# A nanobody against a DUF5818 domain protein

The target is a DUF5818 domain-containing protein from Sphingomonadaceae; the sequence here may be just one domain of it.

Target sequence: MPGSYATLMPRFKHYELTGVLLVEGRQFVLSMPGGGTWRLEVTRSPAKLLGQRVTVMGTRDGFDLIAVTSIAAA

The binder is a 115-residue nanobody, numbered sequentially along its chain rather than by an antibody scheme.

Starting design: QVQLQESGGGLVQPGGSLRLSCAASGSISSLDASGWYRQPPGKQREWVATIARDGKTYYADSVKGRFAISRDNAKNTVYLQMNDLKPEDTAVYYCNAVKGLPISWGQGTQVTVSS

This is the structural model for those sequences.
Amino acid sequence: MPGSYATLMPRFKHYELTGVLLVEGRQFVLSMPGGGTWRLEVTRSPAKLLGQRVTVMGTRDGFDLIAVTSIAAA
Amino acid sequence: QVQLQESGGGLVQPGGSLRLSCAASGSISSLDASGWYRQPPGKQREWVATIARDGKTYYADSVKGRFAISRDNAKNTVYLQMNDLKPEDTAVYYCNAVKGLPISWGQGTQVTVSS
């Protein structure tokens, strides 16, 4: 689904990312296996998942920011 | 926001042990999670350990088997027992407390493991 619309019309890309849920400063982040991080924009606190490997679904809402639509243990 | 104060840091020889304490200004039984992070000299802050509300614990690979996070709800205190310390454990250690979106951090306590 995301691939077929991303080329011409939608203004944002859907992501499915797996990593470790951590905090940096005042925000939640997803620490990726390759060493990078994504800042997570959340509407509900995912704090119960801290330290766990999680799968995040969302849209990119900035350079290194994912607007999270779902997050669950992997 | 809950206020946090770390203590228990210091200078220790390799192979030694320290117990860090993180005293909270309010009840910790209602937190979703609390944890320890550390900032080695010249490096970015890195995750060490987390304890969840249900008591489950999680650790960075570099400290598994050597460090243990725990809490005492009656004392509103989170602990980090650090055993078999190595020079690479040298860092400022910070605790945090998470309830909802406000994340509270302590001021940090220095741990130095001299080789």

The target's site combines strand residues (V20, L22, V23, Q27, F28, G51, Q52), helical residues (A47, K48) and loops (G25, R26, V42 to S45, L50). The nanobody meets it with all three CDR loops and with framework residues Y37, W47 and W105.

All structures and binding outcomes here are computed, and none is measured. Each trial is compared with the parent sequence, meaning the best design up to that point. Mutations are always in the binder.

## The base of CDR3 and the CDR1 loop

Does N96D favor or disfavor binding to the target?

Result: It is predicted to do neither. At the base of CDR3, N96 only grazes the target's V23. The aspartate forms a salt bridge with the target's R53, but in a different pose, so the bridge is not simply an addition to the old interface. The parent sequence stays.

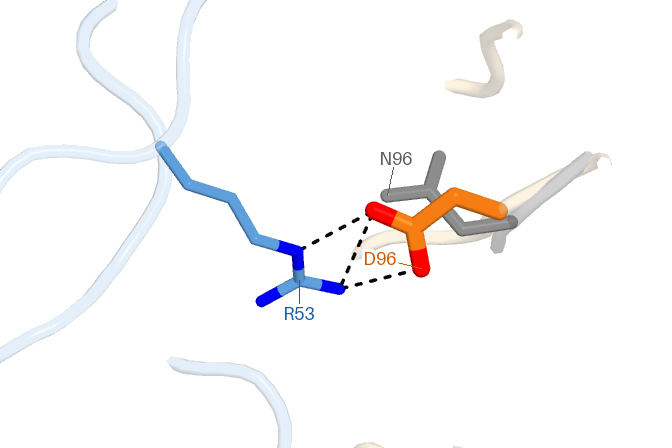
N96D near target R53, with the old binder laid onto the new pose; in close-ups the old side chain is gray, the new one orange and target residues blue. Each close-up shows one of several predicted models, with close polar atoms joined by dashes; the discussion ignores those that don't recur across predictions.

Does binding rise after D32E?

Result: No, predicted binding falls sharply. D32 in CDR1 rests against the target's A47 and K48, whereas the glutamate variant has no reliable pose. The charge is the same, which suggests that the extra length fits poorly beside this helix. The mutation is dropped.

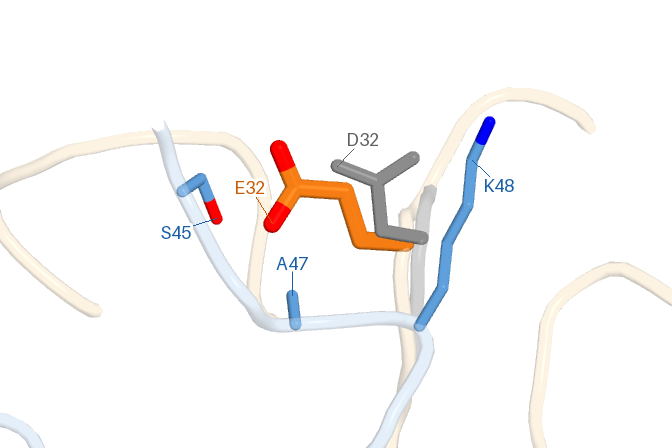
D32E near target S45, A47 and K48, with the variant laid onto the earlier design's pose.

Should D32L with N96F be a priority when choosing binders to make?

Result: No, expected binding drops steeply, and the pair is discarded. Hydrophobic side chains replace both the aspartate beside target A47 and K48 and the asparagine near target V23, and the complex becomes uncertain. Losing an acid next to a lysine may hurt, but either mutation could be responsible.

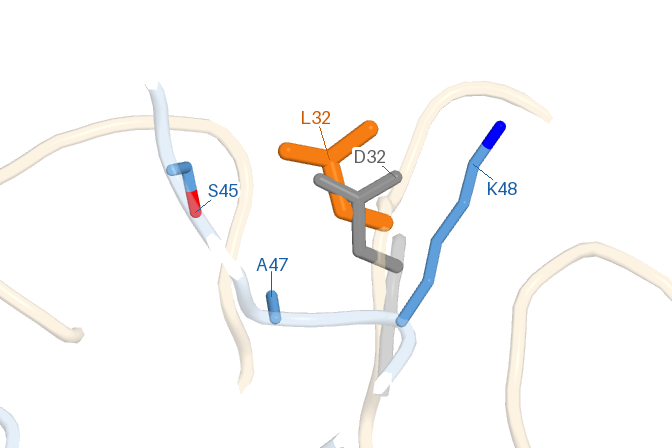
D32L beside target S45, A47 and K48.

## Side chains of CDR3 and CDR2

Is V98S favorable for binding?

Result: It is strongly unfavorable in the prediction, and is not kept. V98 in CDR3 sits against a nonpolar patch made of the target's F28, A47 and L50. With serine, no dependable pose emerges, probably because a small polar group covers that patch poorly.

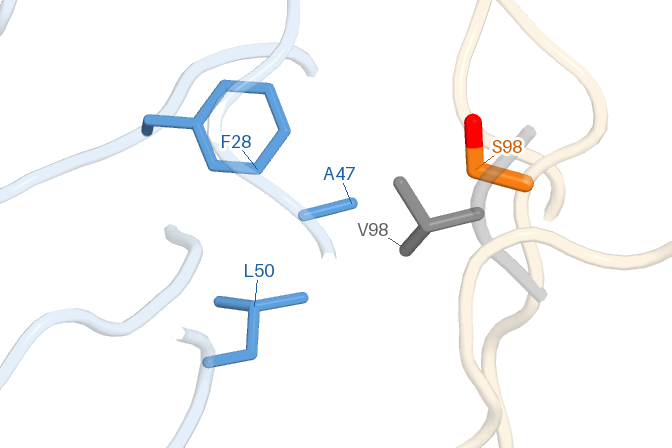
V98S near target F28, A47 and L50, with the variant laid onto the earlier design's pose.

Does Y58I increase binding?

Result: No, computed binding falls a long way. Y58 in CDR2 lies over the target's G51 and Q52 and hydrogen bonds to Q52. Isoleucine has neither a flat ring nor a polar group, and the variant cannot be placed with confidence. This parent may depend on those contacts, or the branched shape may fit badly. Tyrosine stays.

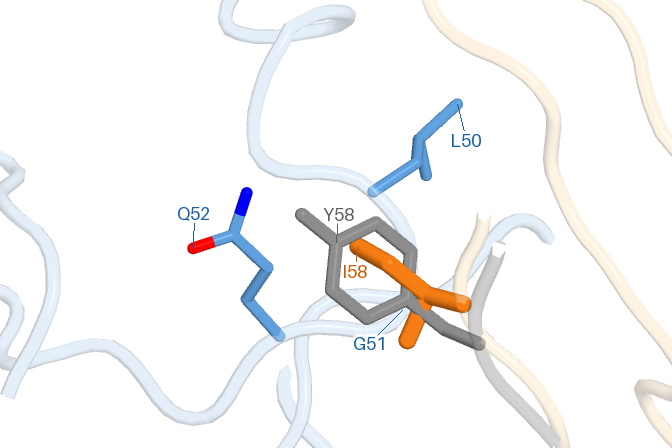
Y58I beside target L50, G51 and Q52.

Is I103V worth prioritizing?

Result: No, predicted binding is far weaker, and the mutation is set aside. I103 in CDR3 touches the target's V23, R26 and Q27. Valine is only a methylene smaller, yet the pose becomes unreliable, hinting that this parent has little tolerance for lost packing.

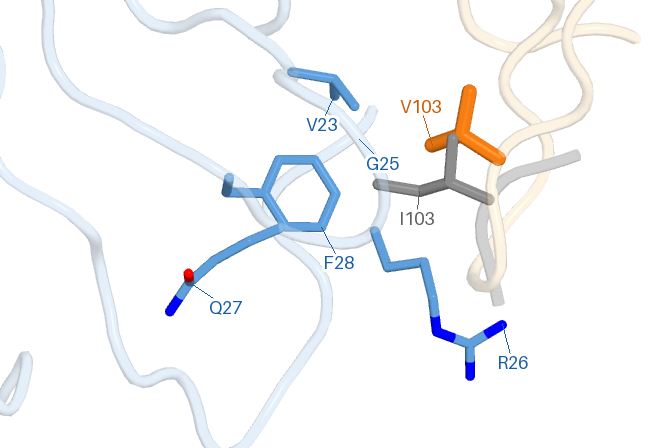
I103V beside target V23 and G25 to F28.

Does R53Q help or hinder binding?

Result: It is predicted to help. The binder's R53, in CDR2, has no lasting contact with the target, while glutamine brushes the target's K48. Removing a positive charge near that lysine plausibly eases repulsion. R53Q enters the parent sequence.

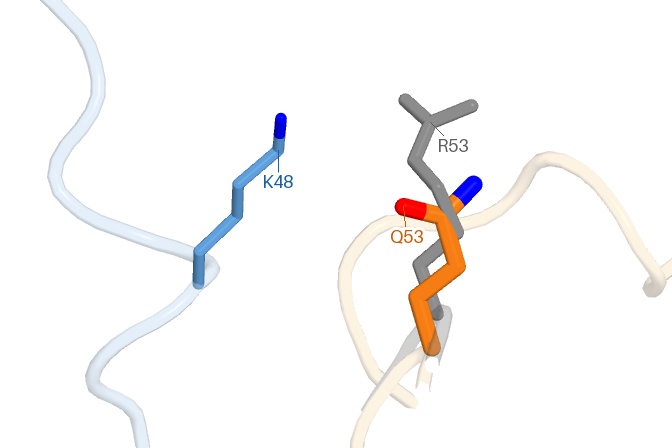
R53Q beside target K48.

## CDR3 and the surface around target F28

Does binding go up with K99R and L101F together?

Result: Yes, modelled binding rises, and both are carried forward. Position 99 makes no persistent contact as lysine or arginine. L101 leans on the target's F28, whereas the larger phenylalanine reaches target V42, R44 and S45. Elsewhere, binder D32 gains a salt bridge and Q53 a hydrogen bond with target K48, and the backbone of binder G100 hydrogen bonds to target S45. The ring may help seat the loop, although neither mutation is tested alone.

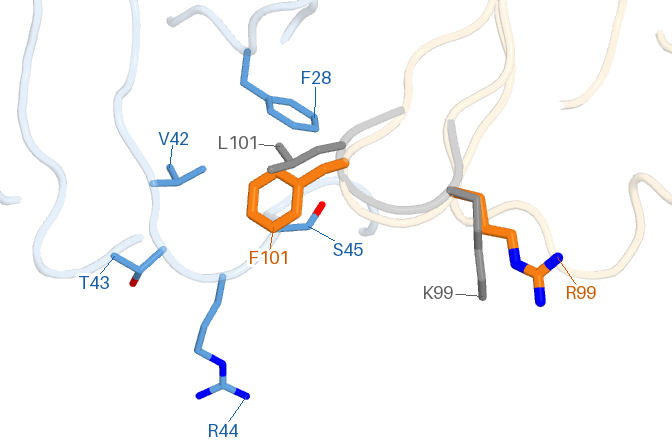
L101F and K99R, with target F28 and V42 to S45.

Should V98I be given priority?

Result: No, predicted binding falls heavily, so valine stays. Position 98 leaves the target's F28, A47 and L50 and meets target V20 and R53 instead. Binder D32 loses its packing and salt bridge with target K48, and binder A33 loses target L50. Taken with V98S, this suggests that the patch selects for size as well as nonpolar character.

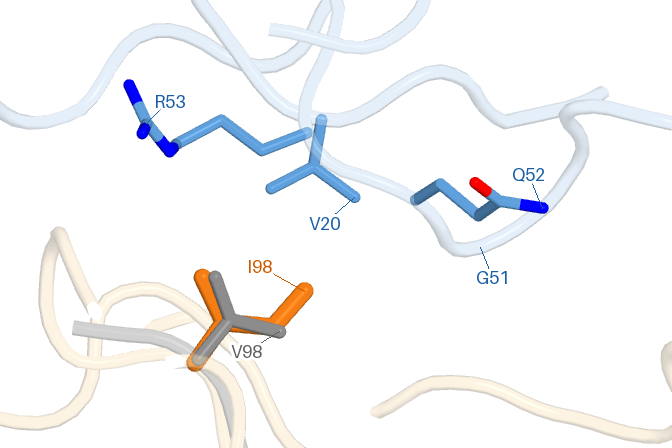
V98I near target V20, G51, Q52 and R53, with the old binder laid onto the new pose.

## Loop positions outside the contact surface

Do S34L and K56G together favor binding?

Result: They do in the prediction, and both join the parent sequence. Neither position 34 in CDR1 nor position 56 in CDR2 contacts the target consistently, before or after, so contacts do not explain the gain. Loop shape or reduced positive charge could contribute, but the mutations cannot be separated.

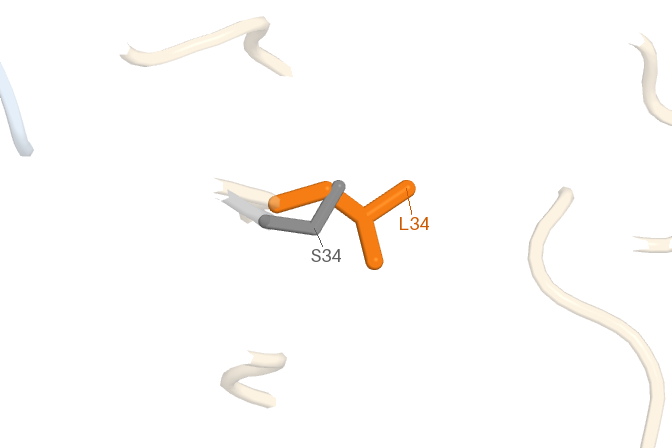
S34L, with no target residue close enough to be drawn.

Is binding stronger after P102D?

Result: Yes, computed binding rises, and the mutation is kept. Neither proline nor aspartate at this CDR3 position holds a contact with the target, so the cause is unclear. Aspartate may free the backbone, or its charge may suit a site bearing R26, R44 and K48.

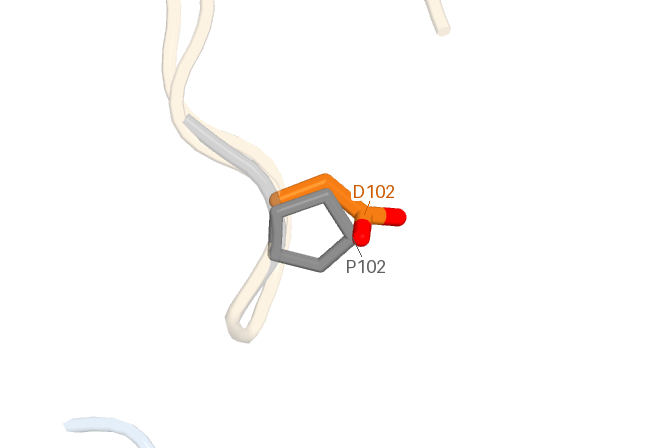
P102D, with no target residue near enough to be shown.

## Where the CDR loops meet the target's loops and strands

Does A33W with F101R deserve priority?

Result: No, expected binding is much weaker, and the parent sequence stands. A33 in CDR1 touches the target's L50, and F101 covers target V42, R44 and S45; the variant has no trustworthy pose. Tryptophan may crowd L50, and arginine may repel R44, but their shares of the loss are unknown.

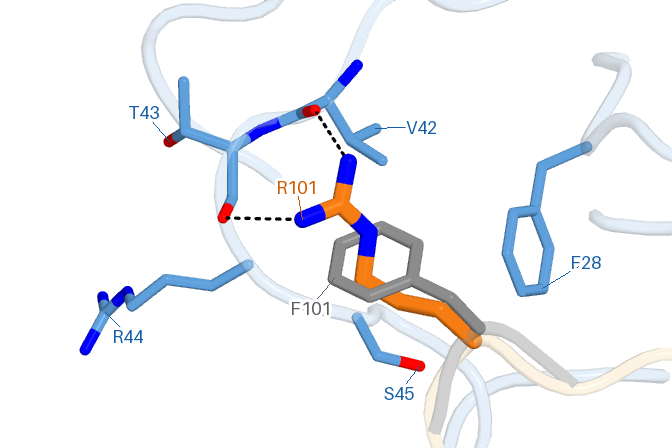
F101R beside target F28 and V42 to S45.

How do Q53L and I103E together affect binding?

Result: They strongly disfavor it in the prediction, and are dropped. Leucine cannot make Q53's hydrogen bond to the target's K48 and only skims that residue. I103 spans target V23, R26, Q27 and F28, of which glutamate retains just R26. Binder F101 picks up target F28, but binder W105 loses its hydrogen bond to the backbone of target G25. Either swap of polar and nonpolar character could be costly.

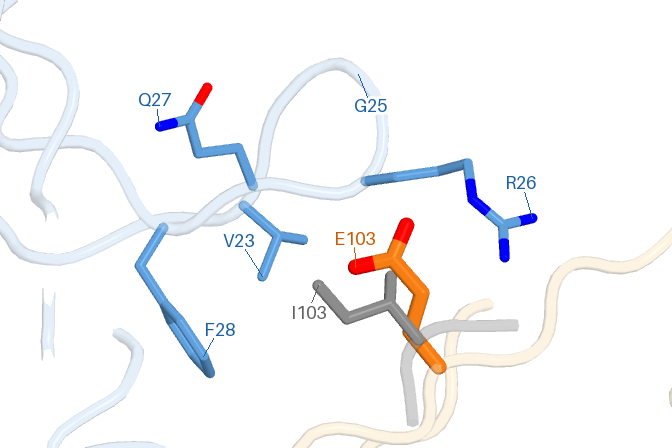
I103E beside target V23 and G25 to F28.

Does binding rise with G100E and I103V?

Result: No, predicted binding stays flat, and the parent sequence is unchanged. E100 keeps glycine's hydrogen bond to the target's S45, which is made by the backbone and needs no side chain. V103 touches only target R26, while binder F101 gains target F28, perhaps offsetting the lost packing.

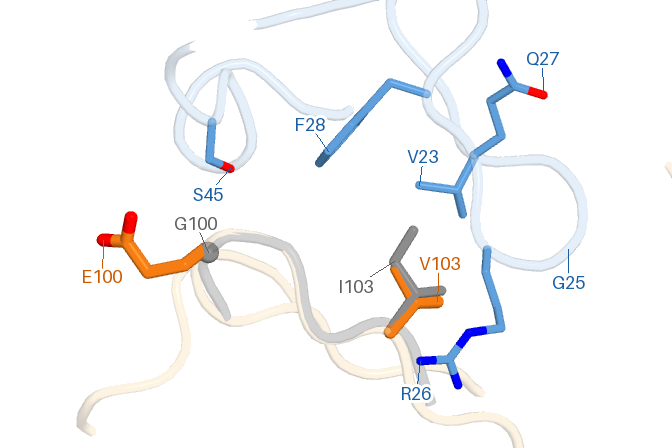
I103V and G100E, with target V23, G25 to F28 and S45.

Is there reason to prioritize Y58A?

Result: No particular reason; modelled binding is about the same, and tyrosine is retained. Alanine still touches the target's G51 but gives up the packing and hydrogen bond with Q52. Those contacts therefore seem dispensable in this parent. The earlier loss with Y58I may reflect isoleucine's shape or a less secure starting interface.

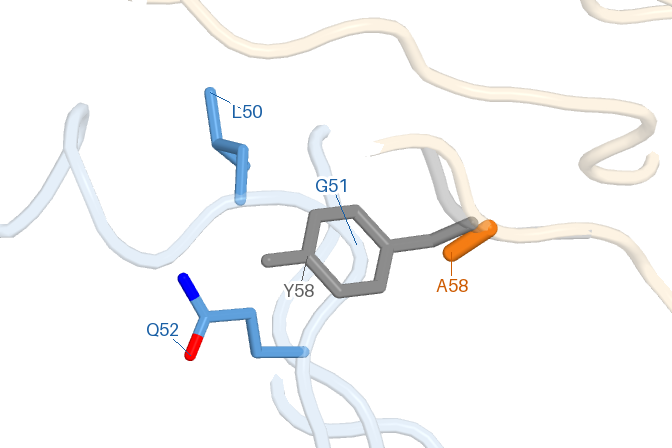
Y58A beside target L50, G51 and Q52.

Does I103V alone favor binding in the current parent sequence?

Result: It makes no clear difference to predicted binding, and is not adopted. Valine keeps the target's V23 and R26 and loses Q27 and F28, while binder F101 again takes up F28. The same mutation brings a large predicted loss in the starting design, so the intervening changes appear to make this position more forgiving.

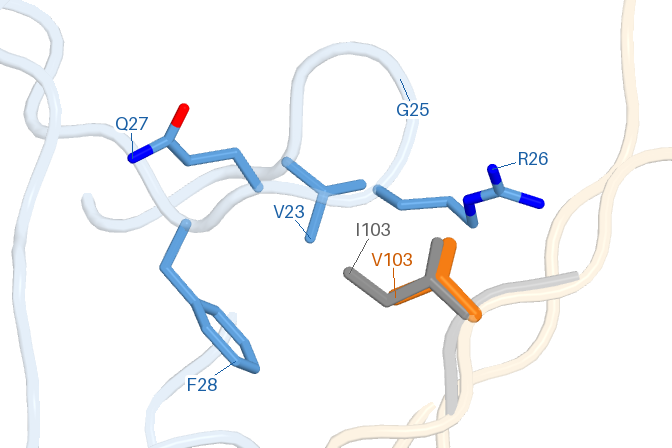
I103V in the updated parent, beside target V23 and G25 to F28.

Does F101W raise binding?

Result: No, computed binding holds level, and phenylalanine stays. Tryptophan keeps the target's V42, R44 and S45 and adds F28 and T43, but binder V98 loses target A47. The larger ring seems to fit, possibly at some cost to packing nearby.

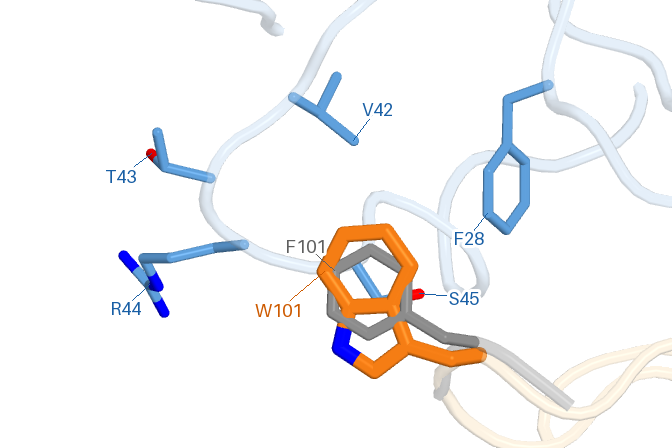
F101W beside target F28 and V42 to S45.

Should D32I with F101H be prioritized?

Result: No, predicted binding drops sharply, and neither is kept. Isoleucine removes the charge behind D32's salt bridge with the target's K48, and histidine offers a smaller, more polar ring to target V42, R44 and S45. No credible pose remains to show which matters more.

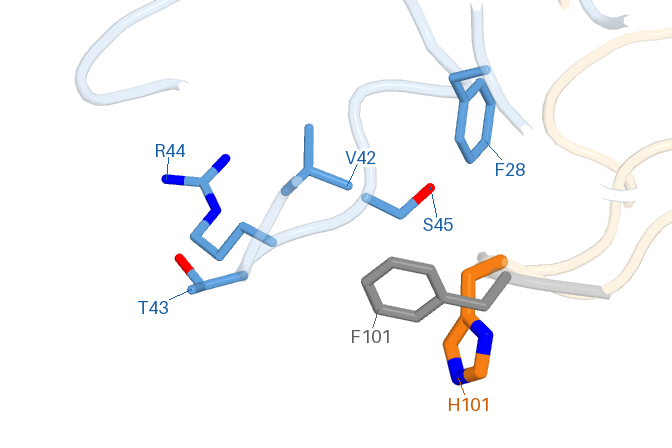
F101H near target F28 and V42 to S45, with the variant laid onto the earlier design's pose.

Do Y58N and N96G together favor binding?

Result: They are predicted to disfavor it greatly, and are discarded. N58 keeps the target's G51 but loses Q52, and G96 gives up a faint contact with target V23. Y58A loses Q52 with little effect, so that alone is an unlikely explanation. Glycine may loosen the base of CDR3, or asparagine may suit position 58 poorly; the contacts do not settle it.

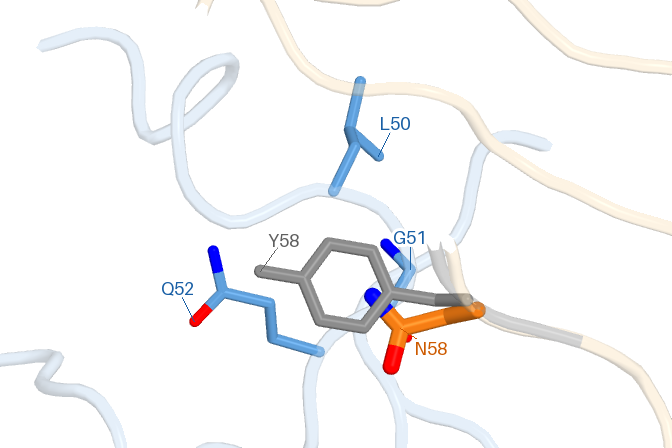
Y58N beside target L50, G51 and Q52.

## The complete interface

The best design carries S34L, R53Q, K56G, K99R, L101F and P102D. Its predicted binding is far better than that of the starting design, and its interface is modelled with confidence.

Final design: QVQLQESGGGLVQPGGSLRLSCAASGSISSLDALGWYRQPPGKQREWVATIAQDGGTYYADSVKGRFAISRDNAKNTVYLQMNDLKPEDTAVYYCNAVRGFDISWGQGTQVTVSS

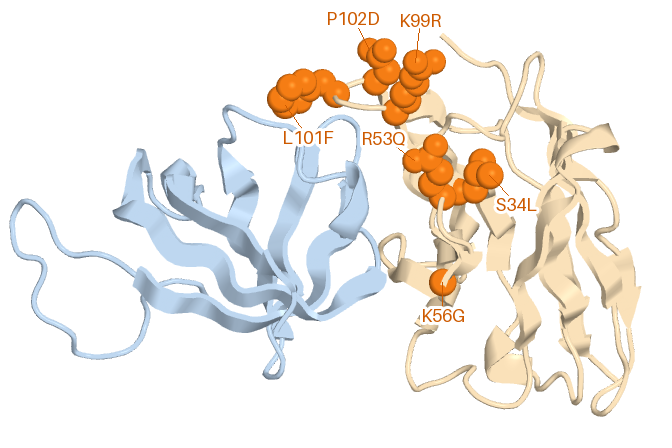
The whole final complex, with the target pale blue, the binder pale orange and side chains that differ from the start as orange spheres.

## What this target wants from a binder

The predictions favor valine at binder position 98, against the target's F28, A47 and L50, over both serine and isoleucine. Beside target K48 they favor a short acid at position 32 and neutral, polar glutamine at 53. Even glutamate at 32 fares badly.

At binder position 101, phenylalanine or tryptophan suits target V42, R44 and S45, while the backbone at 100 bonds to target S45. Position 103 appears to prefer a nonpolar side chain near target V23 and R26, with isoleucine the safer choice. Tyrosine at 58 is also safe, though alanine serves in the improved design.

Binder A33 and T50 cover target L50, and framework residues Y37, W47 and W105 hold the stretch from target V20 to G25. These persist throughout the successive parents, but none is varied alone. Away from the contacts, the predictions favor D102 and the pairing of L34 with G56.

The predictions argue against arginine at binder position 53 and against changing the size of residues 32 and 98. Designs with hydrophobic residues at 32 or 53, tryptophan at 33, arginine or histidine at 101, glutamate at 103, or N58 with G96 also fare poorly, although that evidence comes only from paired mutations.